Client: My target is an Fe2OG dioxygenase domain-containing protein from Dendrobium, possibly just one domain of it: MISKSLGLEFEKLYDIFKGGIQYFRFNYYPPCPSPEKVFGLCPHSDPVGLTILLQVNDLQGLQIRRKGRWLPVEVIPGAFIVNIGDIIEILCNGKYKSIVHRAVVNNEKERLSVAGFHSLNIGDLVGPIAEIVKGDELLYKSLQFEEYFKQVLASKLEGKTIIDHMKLDK

My starting design is a 65-residue minibinder: MRFVIDNGKFLIIIDIHPYPDRDDDDDDDDDDDRDRDGDRVIQIDVFPVNPRLRRIIREVERALQ

The two are predicted to dock like this:
Amino acid sequence: MISKSLGLEFEKLYDIFKGGIQYFRFNYYPPCPSPEKVFGLCPHSDPVGLTILLQVNDLQGLQIRRKGRWLPVEVIPGAFIVNIGDIIEILCNGKYKSIVHRAVVNNEKERLSVAGFHSLNIGDLVGPIAEIVKGDELLYKSLQFEEYFKQVLASKLEGKTIIDHMKLDK
Amino acid sequence: MRFVIDNGKFLIIIDIHPYPDRDDDDDDDDDDDRDRDGDRVIQIDVFPVNPRLRRIIREVERALQ
Repeated sequence: MISKSLGLEFEKLYDIFKGGIQYFRFNYYPPCPSPEKVFGLCPHSDPVGLTILLQVNDLQGLQIRRKGRWLPVEVIPGAFIVNIGDIIEILCNGKYKSIVHRAVVNNEKERLSVAGFHSLNIGDLVGPIAEIVKGDELLYKSLQFEEYFKQVLASKLEGKTIIDHMKLDK
Repeated sequence: MRFVIDNGKFLIIIDIHPYPDRDDDDDDDDDDDRDRDGDRVIQIDVFPVNPRLRRIIREVERALQ
């Protein structure tokens, strides 16, 4: 998902993350002789609230999963890509789903990217917001952010593994 | 291979690893059967210093070793 308009709900959600923990990841993907045999980064969703990604050089490698297909995200020099992460899916009780994406590589050139991760704060609760649930069936657990973040740091980024543990049994 | 650097203003985690294989979903062979191409991904995570965040990160990193 390159862009998604959420209107007033997104503005409220963004305000939640504005004061939260922010950290950065620099990714270097060297040329690979057999790019068809590997991923640069396995398919996964981000376990944060929002990811803001800069594709540093002009080499395409980011793909998103939509309706059973992998779609390349076009490189626009200087543009940022905004991905919705797992925390937003949880806060919204599944109204918006986190985006599954992957990185691919090529055999000729390296690729560089910088991700800014925007999360909640220590002391916050990761769980559905009552005003959004409004009597609907509760679909996710609630967990203190510190405990959630420990799970994130200890886990491999693979599929939707972390958020699946947050789902209520049905 | 992971390295943790704490310079007083940032906590930095450097991770250097081979590219993950596609289609290797049922094989737990430990290392010598992997189709390695030699080059490695470098990921550098940069956290601004926060005493509670530093403690959490170090606890997790210690447990993973």

Where does it sit?

Consultant: Binder residues 41 to 47 form a strand that pairs with the target's, through backbone hydrogen bonds to F24, F26 and Y28. The binder's Y19, P20 and R22 meet the target loop around P30 to C42, and its second helix lies against target I21, I122 and the helix bearing F149 and L153. All structures and binding effects here are computed, not measured.

Client: With D25P+D26G, would you call the binder stronger or weaker?

Consultant: Neither; predicted binding is comparable to before. These binder loop positions make no lasting contact with the target before or after, so the starting design remains the baseline.

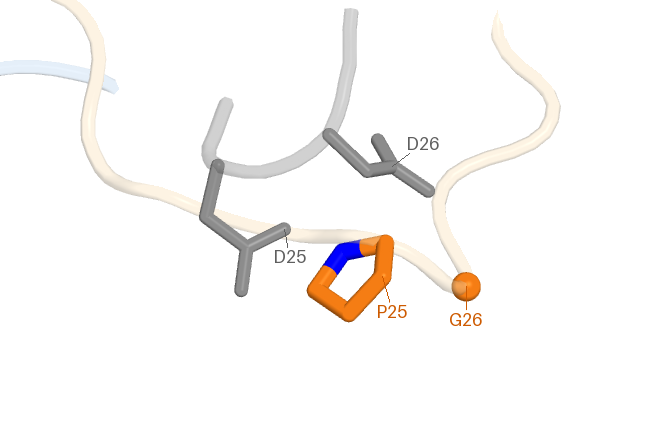
D25P+D26G with the old binder laid onto the new pose, old side chains gray and new ones orange; target residues, blue elsewhere, are too distant to draw. These views use one predicted model apiece and draw its polar contacts as dashes; the description keeps to bonds found in a majority of the models.

Client: Does D45T+L53E help or hurt?

Consultant: It helps, in the prediction. T45 trades a salt bridge with target R25 for a hydrogen bond and also touches target Y23; threonine's branched shape generally suits strands. E53 keeps target I21 and exchanges F149 for I122. Binder I57 picks up target F149 and binder F47 reaches L153, though binder E59 loses its salt bridge to K150. Either swap could be responsible, and both enter the baseline.

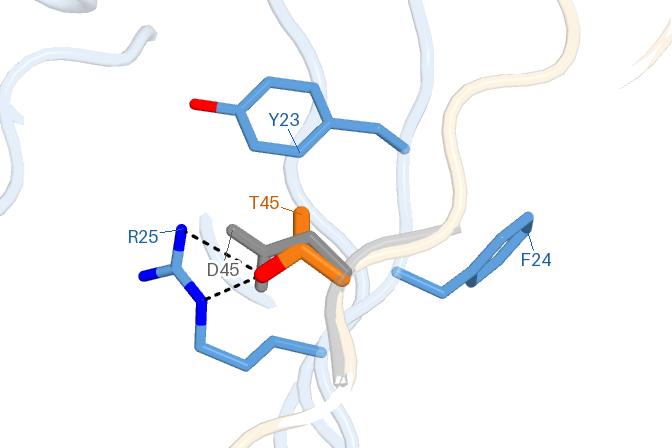
D45T with target Y23, F24 and R25.

Client: If I tried P20K+V60N+L64I, what would you anticipate?

Consultant: A decline in predicted binding. K20 keeps the backbone bond to target F39 and adds a salt bridge to E158, but loses proline's snug fit against F39. On the binder helix, N60 lets go of target A154, and I64 only grazes it. The new charge pair apparently cannot repay the lost nonpolar contact.

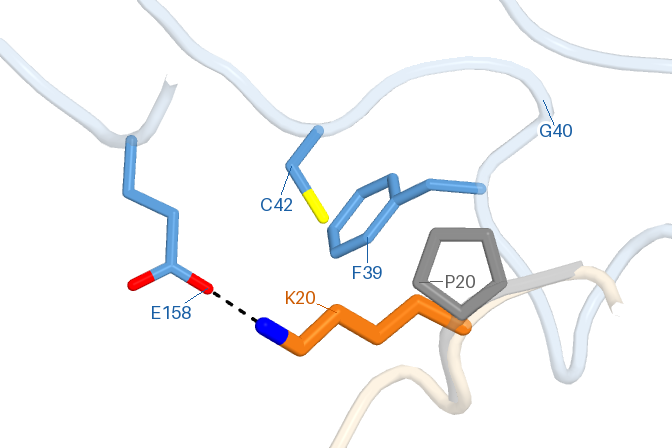
P20K with target F39, G40, C42 and E158.

Client: Is the D26R+E53L mutant stronger or weaker?

Consultant: Weaker, as modelled. R26 finds no partner. The restored leucine returns from target I122 to F149, and binder I57 loses F149. That hints that glutamate lets the helix seat better, although D26R may contribute.

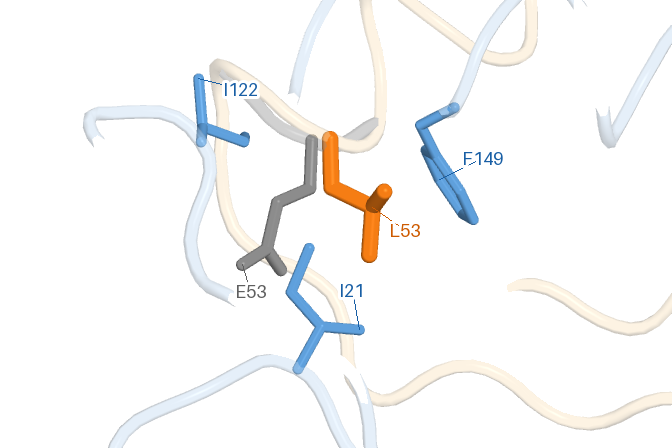
E53L with target I21, I122 and F149.

Client: Does D29E+Q43S help or hurt?

Consultant: Neither, by prediction. Binder position 29 stays clear of the target. S43 gives up glutamine's contact with target R25 but still hydrogen bonds to N27, so a long side chain seems unnecessary there. The baseline stands.

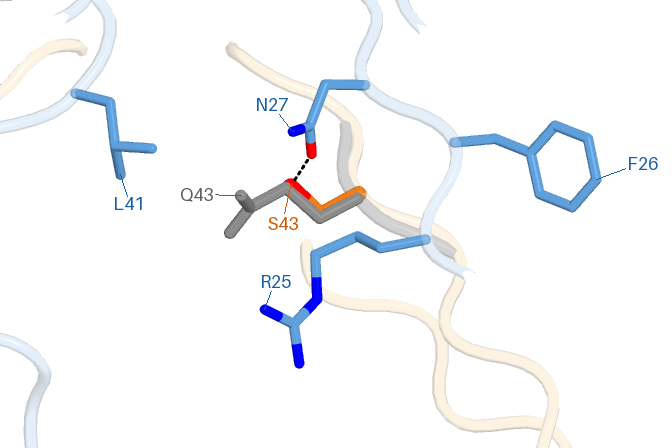
Q43S with target R25, F26, N27 and L41.

Client: What would you expect from F47I+E53R?

Consultant: A large predicted decline. Binder F47 spans target Y23, F149 and L153, while isoleucine reaches only Y23. R53 gains a hydrogen bond to target N121, but binder R52 loses a salt bridge to E146, and binder I56 and I57 shed contacts with the target helix. Both the lost ring and the reversed charge are plausible causes.

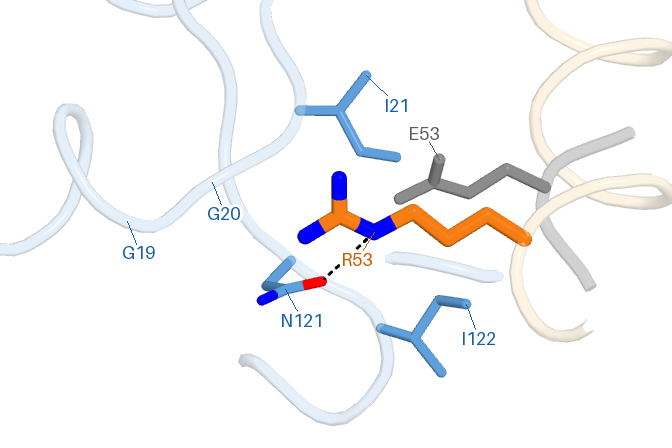
E53R with target G19, G20, I21, N121 and I122.

Client: Would I44T+E53A+R55L make a stronger or weaker binder?

Consultant: A weaker one, computationally. T44 preserves the strand pairing but loses isoleucine's hydrophobic contact with target F26. A53 touches target I21 but no longer I122, and position 55 stays out of the interface. The two shortened reaches probably cost the most.

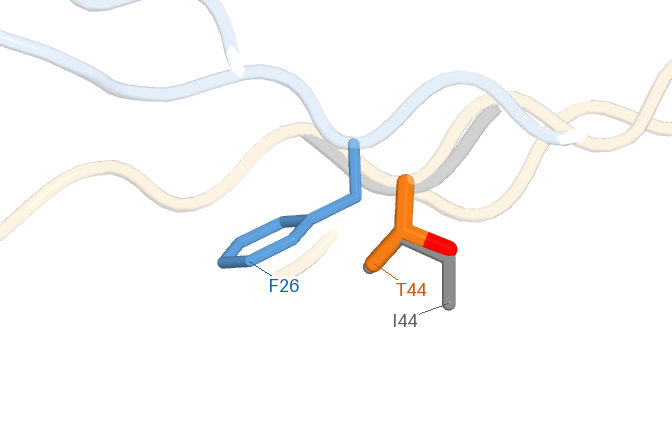
I44T with target F26.

Client: Does G38F+E53W+L64F help or hurt?

Consultant: It is predicted to hurt. F38 only skims target P30 and P31, as glycine does, and F64 still meets A154. W53 spreads onto target N121, F145 and F149, but binder F47 loses F149 and L153, and the salt bridge from binder R52 breaks. The bulky ring may gain its contacts at its neighbors' expense.

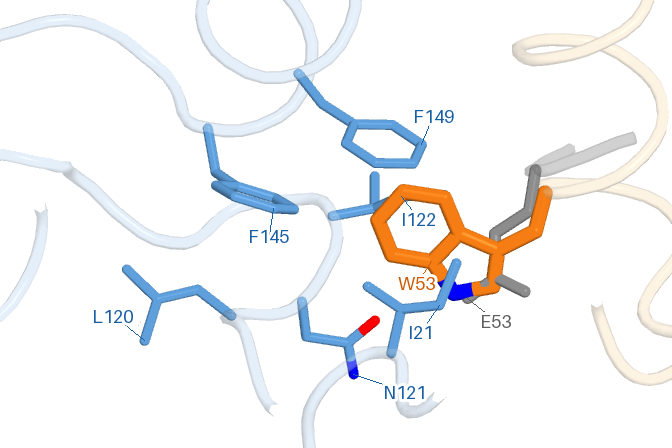
E53W with target I21, L120, N121, I122, F145 and F149.

Client: What do you anticipate for E53Q+E59D?

Consultant: A steep decline in computed binding. Q53 touches target I21 and I122 just as glutamate does, and D59 loses only a glancing contact with K150. The contacts don't explain a drop this size. The negative charge at 53 may matter, but this mutant doesn't isolate it.

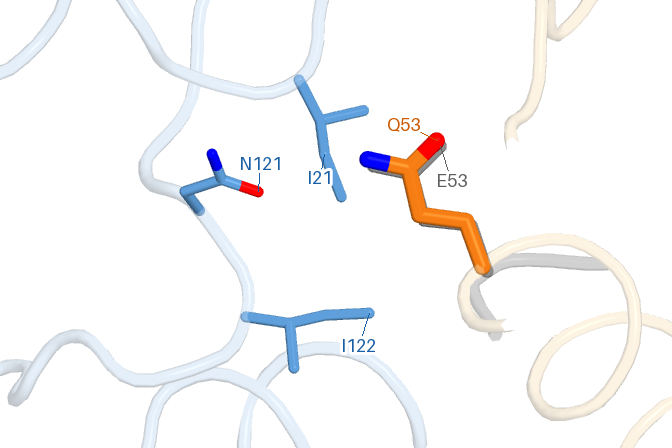
E53Q with target I21, N121 and I122.

Client: Stronger or weaker with Y19W+I44Y+F47S?

Consultant: Predicted to be far weaker, with no reliable placement on the target, so the new contacts are unknown. In the baseline, binder Y19 nestles among target Y29, P30, C32, V38, G40 and V105 and hydrogen bonds to the P30 backbone. Tryptophan lacks that hydroxyl, tyrosine may crowd position 44 against target F26, and serine removes the ring at 47. Any could be to blame.

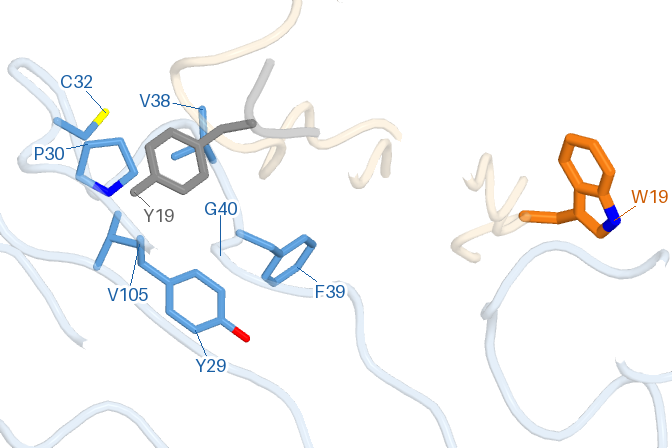
Y19W laid onto the earlier design's pose, with target Y29, P30, C32, V38, F39, G40 and V105.

Client: Does I56W+L64W help or hurt?

Consultant: It hurts in the model. W56 leaves target E146 and K150 for I21, F145 and F149, while W64 moves from target A154 to P47 and V152. Binder F47 loses target F149 and L153, and binder P48 loses Y23. I infer that the large rings shift the helix out of its fit.

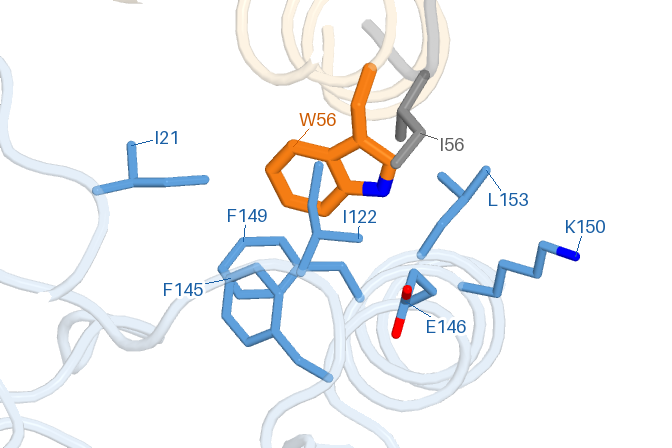
I56W with target I21, I122, F145, E146, F149, K150 and L153.

Client: And if I tried P20A+Q43Y+I56R?

Consultant: Expect a decline in binding. A20 keeps its backbone bond but loses proline's contacts with target F39 and C42. Y43 lies across target R25, N27 and Y29 without the hydrogen bond to N27. R56 disengages, where isoleucine meets target I122, E146 and K150. Lost packing at 20 and 56 seems the likeliest cost.

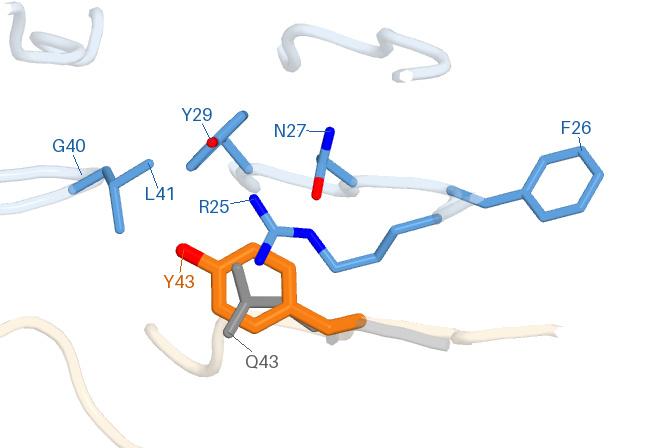
Q43Y with target R25, F26, N27, Y29, G40 and L41.

Client: Would D25P+D33E+D39P be stronger or weaker?

Consultant: Stronger, as predicted. Where aspartate only brushes the target loop, P39 settles against its P30, C32 and P33. Proline offers a nonpolar ring and may stiffen the binder loop too. P25 just grazes target C42 and E33 stays clear, so D39P is the likeliest contributor, though unproven. All three join the baseline.

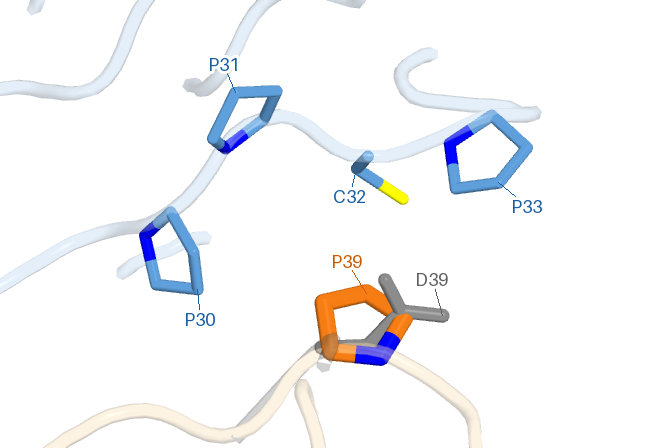
D39P with target P30, P31, C32 and P33.

Client: Does I42T+E53R help or hurt?

Consultant: It hurts predicted binding. T42 keeps both the backbone bond and the side-chain contact with target Y28. R53 again bonds to target N121, this time leaving I122, and binder R52, I56 and I57 again lose contacts with the target helix. That repetition points toward arginine, perhaps because it puts another positive charge beside binder R52.

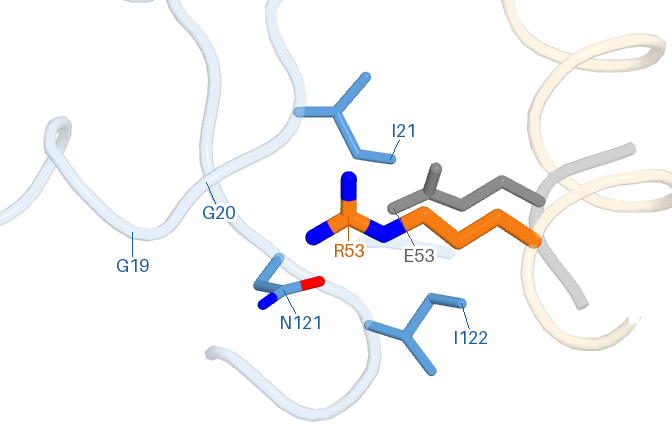
E53R with target G19, G20, I21, N121 and I122.

Client: What outcome would you anticipate for I42K+Q43L?

Consultant: Essentially no predicted change. K42 holds target Y28 as isoleucine does, presumably with its hydrocarbon stem. L43 replaces the hydrogen bond to target N27 with contacts to R25, N27 and L41, while binder T45 loses its bond to R25. The exchanges may cancel, and the baseline is kept.

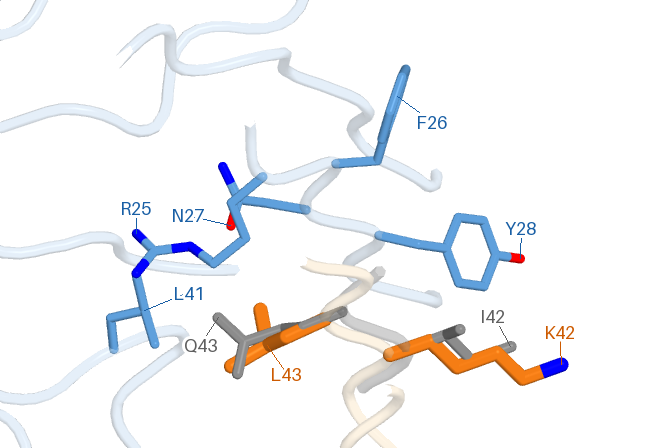
Q43L+I42K with target R25, F26, N27, Y28 and L41.

Client: Is L11V+D26G stronger or weaker?

Consultant: Stronger in the prediction, so both swaps are kept. Binder position 11 is outside the interface either way. In this baseline, binder D26 pairs with target K156 but also sits near the like-charged E158; glycine removes both interactions, and binder F47 regains target F149. Relieved repulsion is possible, but D26G brought no gain alongside D25P earlier, so the cause is uncertain.

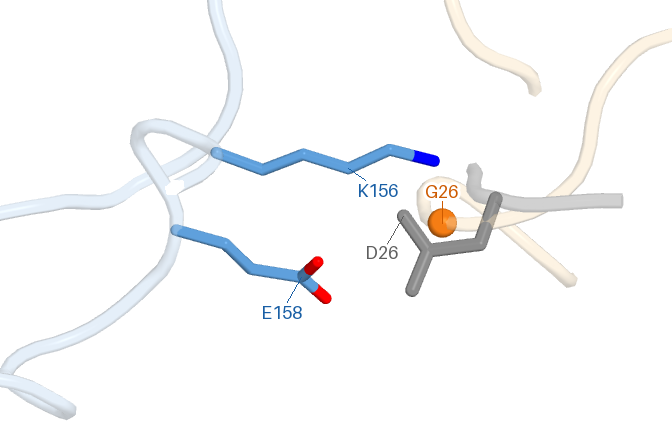
D26G with target K156 and E158.

Client: Which design comes out best overall?

Consultant: That mutant, carrying L11V+D25P+D26G+D33E+D39P+D45T+L53E. It is predicted to bind far better than the start, with a confidently modelled interface: MRFVIDNGKFVIIIDIHPYPDRDDPGDDDDDDERDRDGPRVIQITVFPVNPRERRIIREVERALQ

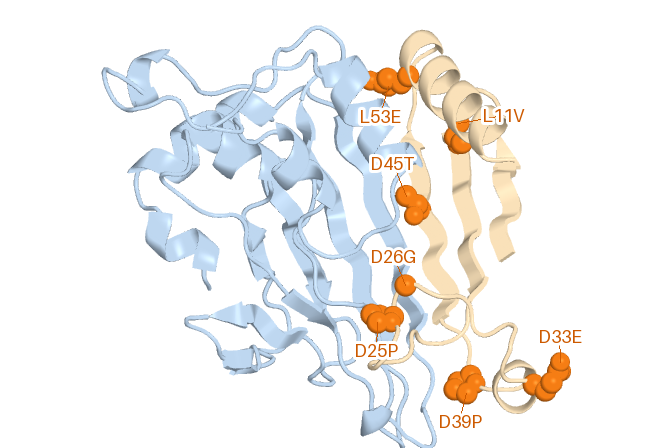
The final complex, target pale blue and binder pale orange, with side chains that differ from the start as orange spheres.

Client: So what does this target want from a binder?

Consultant: The predictions favor a strand paired with target F24, F26 and Y28, with hydrophobic I44 against F26, T45 beside Y23 and R25, and aromatic F47 reaching Y23, F149 and L153. Binder positions 42 and 43 look more tolerant. At the target loop, they favor rings: the binder's Y19 with its hydrogen bond, P20 against F39 and C42, and P39 against P30, C32 and P33, supported by backbone bonds from binder R22.

On the binder helix, they favor moderate aliphatic side chains at 56, 57, 60 and 64 facing the target helix, R52 paired with target E146, and glutamate at 53 beside target I21 and I122. Every mutant replacing that glutamate fares worse, though each carries other swaps too. The predictions argue against oversized rings on this helix, positive charge at 53 or 56, and giving up close nonpolar contact at 20, 44 or 47.